# A nanobody against a Sphingomonas prati esterase

An arginine on a surface helix is the landmark of this site on the lysophospholipase L1-like esterase of Sphingomonas prati, with a short, proline-bearing loop just beyond it. The binder is a nanobody (VHH) of 114 residues. Every structure and binding outcome described here is computed, and none is measured.

Target sequence: MALVDAIIALARSRADHIVLLGIPNAADPGEARGTPGYDRIVALNRRLAERYPDLFLDIRAAYNRAGDPRRADDRADMARDTPPRSLRADLIHYNPAGARIWADAVTEHIRRKGWFQGGKP

Starting nanobody: QVQLVESGGGLVQAGGSLRLSCAASGSTFILNSMGWYRQAPGKQRELVAAINSLGITYYADSVKGRFTLSRDNAKNTVYLQMNSLKPEDTAVYYCNVNLSRDYWGQGTQVTVSS

Predicted structure:
Amino acid sequence: MALVDAIIALARSRADHIVLLGIPNAADPGEARGTPGYDRIVALNRRLAERYPDLFLDIRAAYNRAGDPRRADDRADMARDTPPRSLRADLIHYNPAGARIWADAVTEHIRRKGWFQGGKP
Amino acid sequence: QVQLVESGGGLVQAGGSLRLSCAASGSTFILNSMGWYRQAPGKQRELVAAINSLGITYYADSVKGRFTLSRDNAKNTVYLQMNSLKPEDTAVYYCNVNLSRDYWGQGTQVTVSS
């Protein structure tokens, strides 16, 4: 957390609008639900959200929940809190559809903050 | 973590309609996938309909064209409009968040009489 705190302090000195993106888990077996790798990632995201609630965007959750429910493999991935198959190029990299989820999540976060309209909705 | 309140079940004649509602609290609803499952006596729970955070919907083949799932992000609520109901639709209907197998509402009974 000390490194994250230092990065945030620097960012606040340079910008009025900051988004702290959560850390995605991979589809790799070492980060599957029930493993120490998964538990560490989820715990880290929880700590970030608790410490920086005004900055934090849970991109991991947004990504893992945006699978195509018409696909059985995506439904299985979502139920396991695993990056959906249709949104990734491999076990750790997003494809273009996955990148769109990122963009949409960030856009909605900015809209909720009122950064386009100068106020909160 | 998330509280779910299902409503809208009841007894209806075959060919009739019902509208199920699921109100969610305690979460960032707009980012969630939402689903409706059903379980008839002696059967396994099955996914009936789901909607992801982008509004993309899925329907089981047995309900396609008859059921419509929608979400109201301002009210943190999903709706399942059930038309042309059949006795085979008789079941307890459960709302579910993020298609999780571990978190379920209490369910609402739907009974379709012939």

Numbering runs sequentially along each chain and follows no antibody scheme. Initially, the binder's N32 and S33 in CDR1 hydrogen-bond to the target's R65. CDR2 lies along the target's G67–R70 loop, while N98 and L99 in CDR3 rest against the target's R65 and R75, respectively. Each mutant carries one binder substitution and is compared with the template, the best design so far.

## Around the target's P69 and R75

Looking at N52→T, the predicted verdict on binding is strongly unfavorable. The template's N52 hydrogen-bonds to the backbone of the target's G67 and lies against P69. The mutant cannot be placed reliably, but a shorter, branched side chain plausibly fails to reach that backbone.

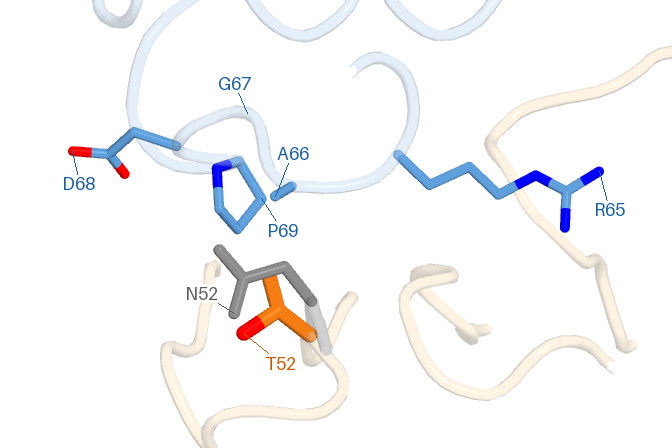
N52→T overlaid on the template's pose near the target's G67 and P69, with the old side chain gray, the new one orange and target residues blue. Here and below, any dashes link polar atoms that lie close in one sampled model; a bond that most other predictions lack is treated as absent in the text.

L99→F: a much better predicted binder, and the new template. Leucine touches only the target's R75, whereas phenylalanine also reaches P69, M78 and A79, suggesting that the broad ring fills a largely nonpolar patch. Elsewhere, the binder's T28 gains a hydrogen bond to R65 and its L31 meets the target's A62, although its Y58 leaves R75.

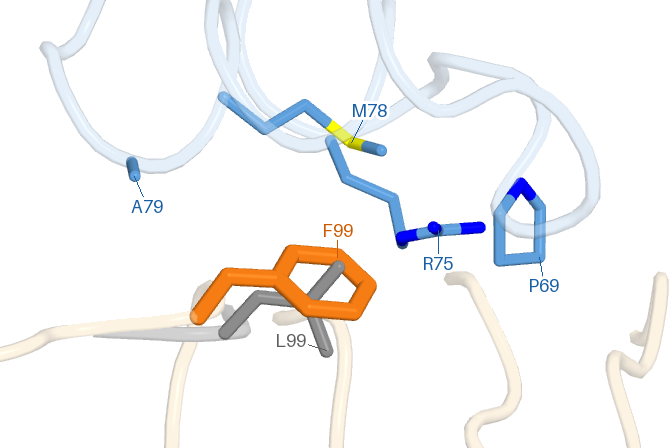
L99→F among the target's P69, R75, M78 and A79.

Here N52→H is examined, and predicted binding is greatly diminished. No dependable pose emerges. Histidine can form hydrogen bonds, but its bulkier ring may not fit where asparagine meets the target's G67 and P69.

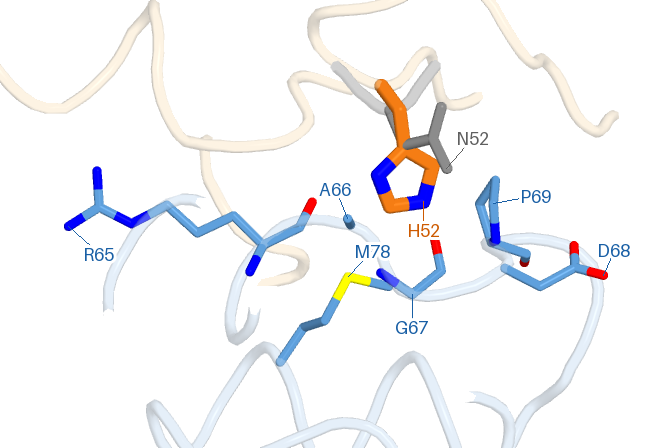
N52→H overlaid on the template's pose beside the target's R65–P69 and M78.

According to the prediction, F99→E binds far worse than the template. Its placement is uncertain. Although glutamate could in principle pair with the target's R75, it would bring charge to the nonpolar surface of P69, M78 and A79 that the ring covers.

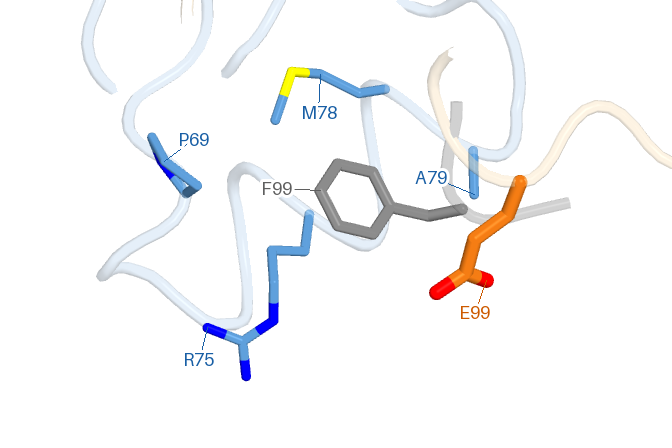
F99→E with the target's P69, R75, M78 and A79.

In brief, F99→I is expected to be much worse. It too lacks a trustworthy pose. Isoleucine is hydrophobic, so the result suggests that spanning the target's P69, R75, M78 and A79 also takes the ring's size and flat shape.

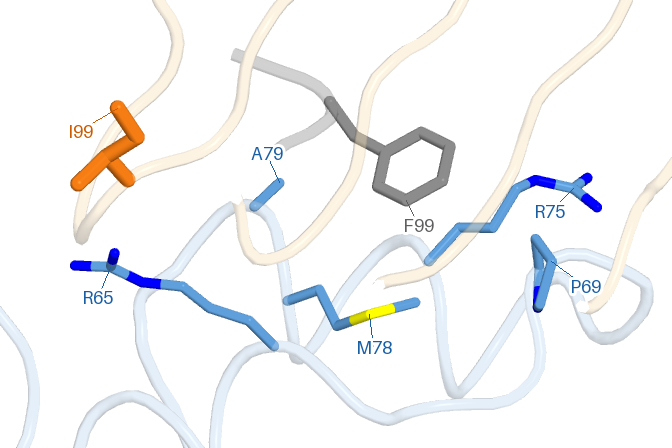
F99→I overlaid on the template's pose near the target's P69, R75, M78 and A79.

## The target's R65 and its surroundings

For N98→M, the computed verdict is sharply unfavorable. Asparagine lies against the target's R65, but methionine contacts R75 and M78, and the binder shifts. Its F99 trades P69 for R65, its T28 loses the bond to R65, and its Y58 replaces framework L47 against R75. The binder's R101 also approaches the like-charged target R33. The longer side chain appears to dislodge the surrounding arrangement.

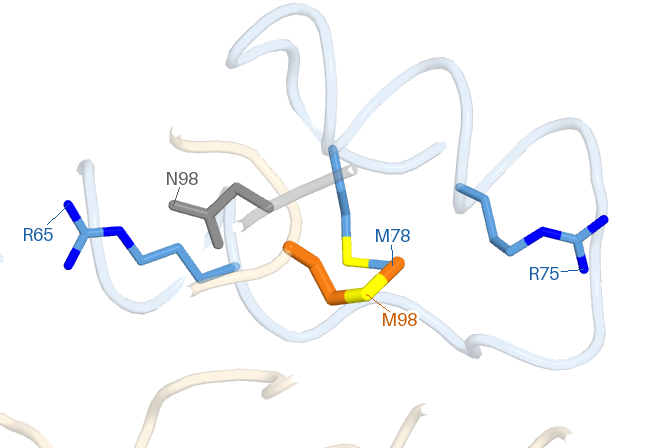
N98→M with the target's R65, R75 and M78.

N32→G: a far weaker binder in the prediction. Glycine has no side chain to supply asparagine's hydrogen bond to the target's R65, and it may loosen CDR1. The model settles on no convincing complex.

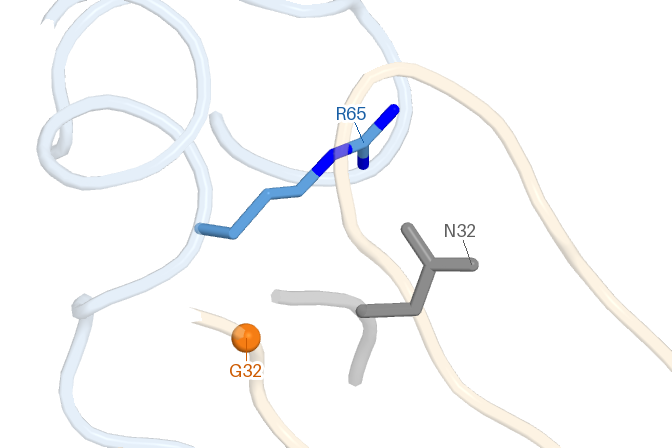
N32→G beside the target's R65.

The next substitution is A50→L, in CDR2, and modelled binding falls steeply. Alanine only grazes the target's P69, while leucine presses against P69 and R75. The binder's Y58 gains R75, but its F99 loses P69, L47 loses R75 and T28 loses its bond to R65. The added bulk seems to compete with neighbours for the same surface.

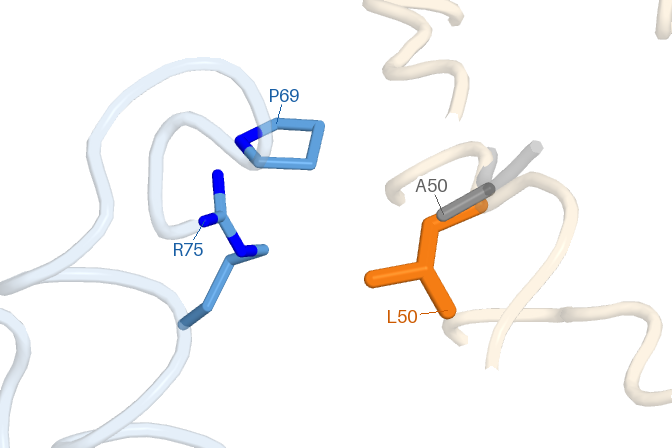
A50→L with the target's P69 and R75.

The N32→S mutant is predicted to bind much less well than the template. Its pose remains unresolved. Serine is still polar, but is perhaps too short to reproduce asparagine's hydrogen bond to the target's R65.

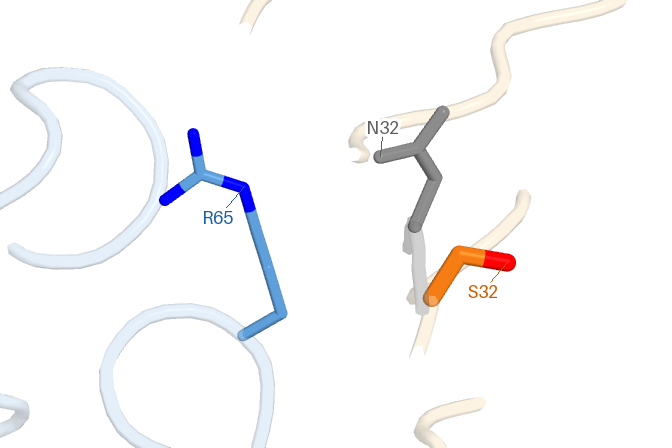
N32→S beside the target's R65.

Put briefly, the forecast for Y58→G is far worse. The tyrosine covers the target's P69 and R70, and without it no reliable pose is found. Stripping away the ring probably leaves this loop with too little to rest against.

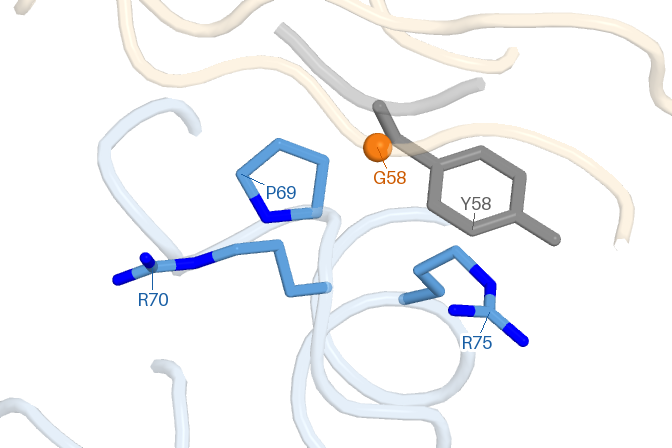
Y58→G with the target's P69, R70 and R75.

Turning to N32→T, the predicted verdict is heavily unfavorable. Threonine only brushes the target's R65, where asparagine forms a hydrogen bond, and the binder's T28 loses its own bond to that arginine. Together with glycine and serine, this points to a need for the amide's reach and geometry.

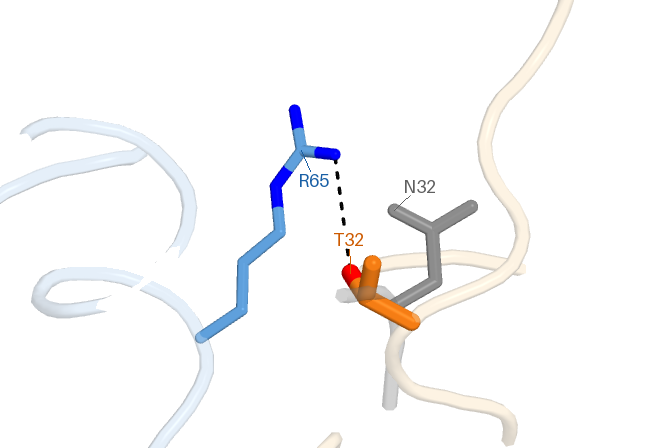
N32→T beside the target's R65.

F99→M: a much poorer binder, as modelled. Methionine keeps the target's R75, M78 and A79 but misses P69. The binder's Y58 picks up R75, while its S33 loses the hydrogen bond to the R65 backbone. A flexible chain apparently cannot stand in for the rigid ring.

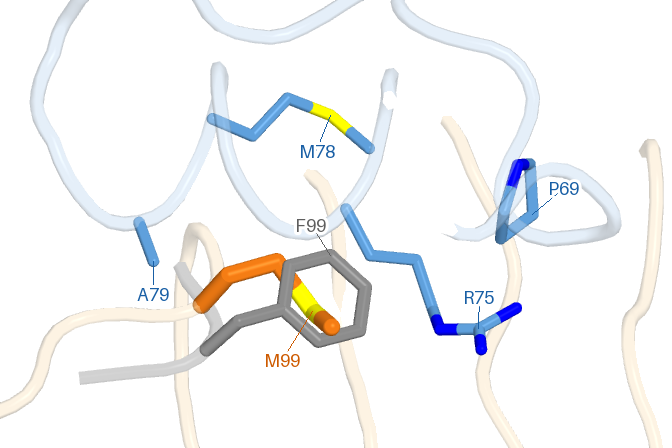
F99→M among the target's P69, R75, M78 and A79.

## The helical edge and the central loop

Here I30→R is examined. Predicted binding is enhanced, and this mutant becomes the template. The isoleucine, which touches the target's E108 in the starting design, has no stable contact by this stage. Arginine lies close to the target's R112, a like charge that would ordinarily repel it, so the contacts do not explain the gain.

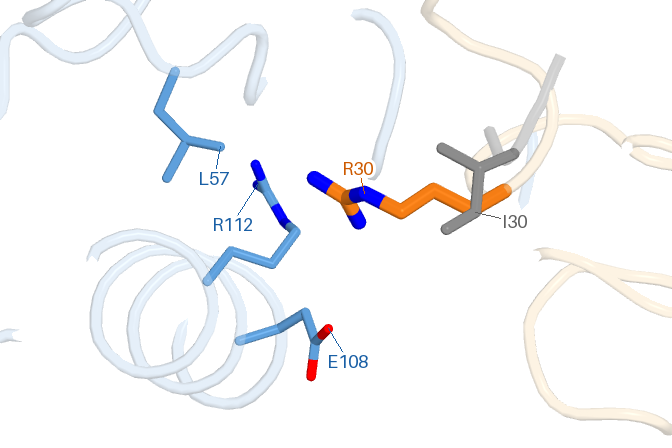
I30→R near the target's L57, E108 and R112.

According to the model, N98→K binds far worse than the template. No credible pose is obtained. Lysine would put a long, positively charged chain where the compact asparagine meets the target's R65, so crowding and repulsion may both contribute.

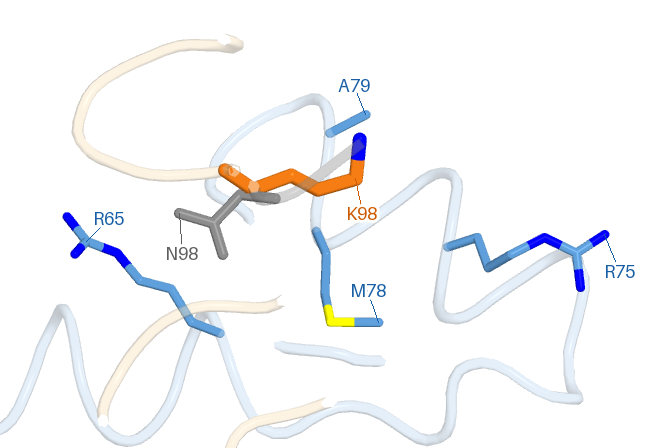
N98→K overlaid on the template's pose near the target's R65, R75, M78 and A79.

Summed up, N98→E is predicted to be much worse. Glutamate turns simple contact with the target's R65 into a salt bridge, but the binder shifts: its T28 loses R65, L31 loses A62 and F99 loses P69. All three replacements at position 98 are longer than asparagine, which suggests that fit matters more here than charge.

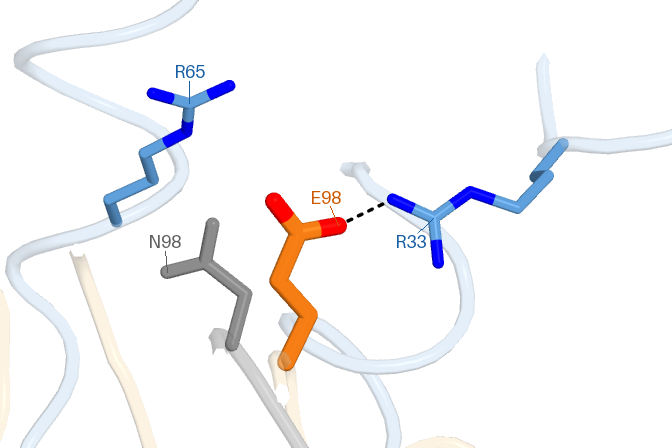
N98→E with the target's R33 and R65.

Looking at Y58→F, the computed verdict is neutral, and the template is retained. Phenylalanine covers the target's P69 and R70 just as tyrosine does. Read alongside the glycine mutant, this implies that the ring is useful and the hydroxyl dispensable.

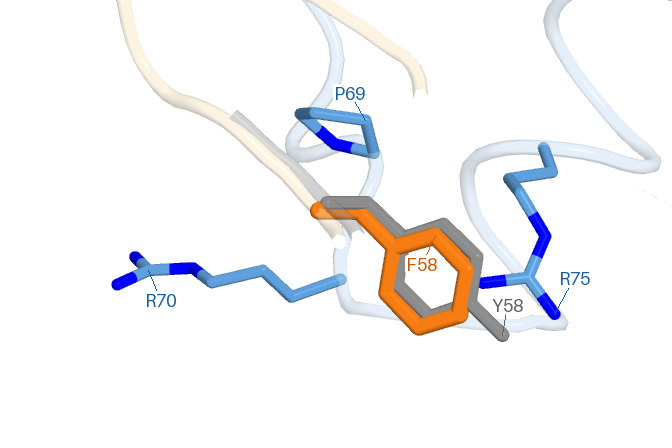
Y58→F with the target's P69, R70 and R75.

L31→Y: essentially no change in predicted binding, so leucine stays. Tyrosine keeps leucine's contact with the target's A62 and adds A61, while the binder's F99 loses A79. The gain and loss may offset each other.

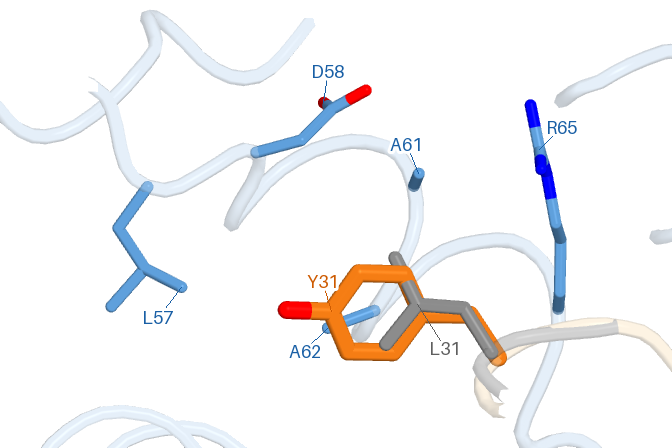
L31→Y beside the target's A61, A62 and R65.

With N52→A, expected binding is greatly reduced. Alanine still touches the target's P69 but cannot make the hydrogen bond to the G67 backbone. This supports the inference from threonine and histidine that a precisely placed amide secures the loop.

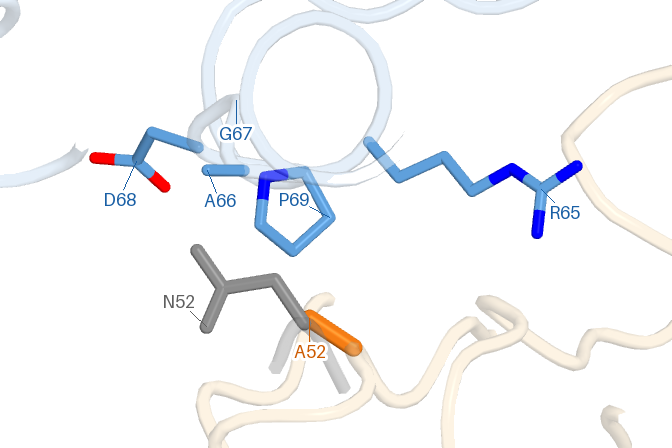
N52→A beside the target's R65–P69.

The S33→P mutant is predicted to bind worse than the template. Proline exchanges serine's hydrogen bond to the target's R65 backbone for packing against R65 and M78. The binder's N52 gains a bond to the A66 backbone, and its S53 bonds to the R65 backbone. However, its T28 loses R65, L31 loses A62 and L54 loses the target's I101. The new bonds apparently fail to repay these losses.

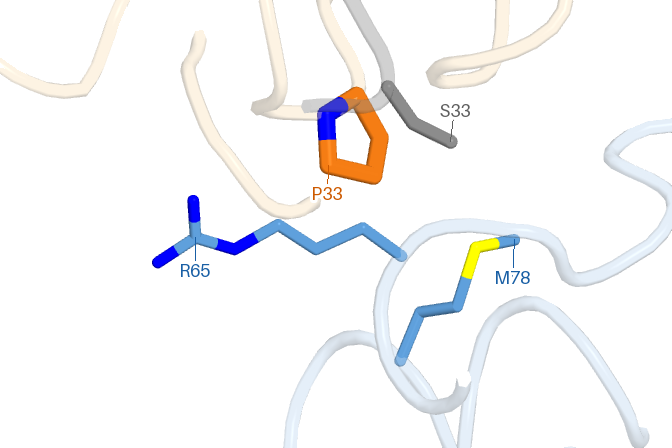
S33→P with the target's R65 and M78.

## The resulting design and the needs of the site

The best design carries L99→F and I30→R. It is predicted to bind far better than the starting nanobody, although its modelled interface is only moderately certain.

Final nanobody: QVQLVESGGGLVQAGGSLRLSCAASGSTFRLNSMGWYRQAPGKQRELVAAINSLGITYYADSVKGRFTLSRDNAKNTVYLQMNSLKPEDTAVYYCNVNFSRDYWGQGTQVTVSS

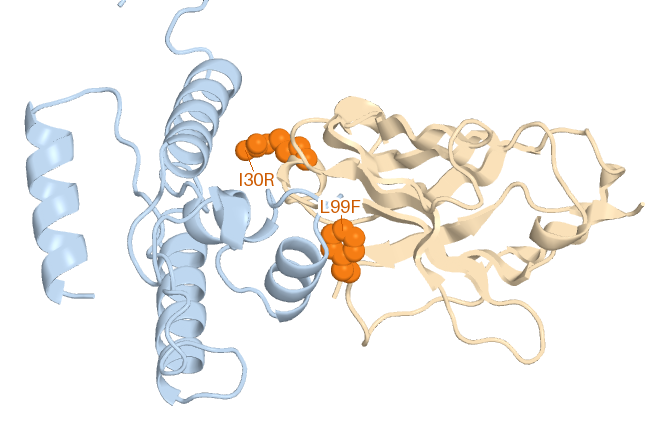
The whole final complex, with the target pale blue, the binder pale orange and the side chains that differ from the start as orange spheres.

The predictions favor short polar binder side chains around the target's R65 and G67. T28, N32 and S33 hydrogen-bond to R65, N98 rests against it, and N52 bonds to the G67 backbone. Asparagine outperforms every alternative tried at positions 32, 52 and 98.

Around the target's P69, they favor aromatic rings: phenylalanine at binder position 99, extending to R75, M78 and A79, and tyrosine or phenylalanine at 58, extending to R70. The edge appears more permissive, accepting leucine or tyrosine at 31 and preferring arginine to isoleucine at 30 for reasons that remain unclear.

The models argue against removing either ring, adding bulk at binder position 50, lengthening the side chain at 98 or placing proline at 33. On this target, they favor keeping the existing hydrogen bonds and ring packing over adding a contact, even a salt bridge, that disturbs them.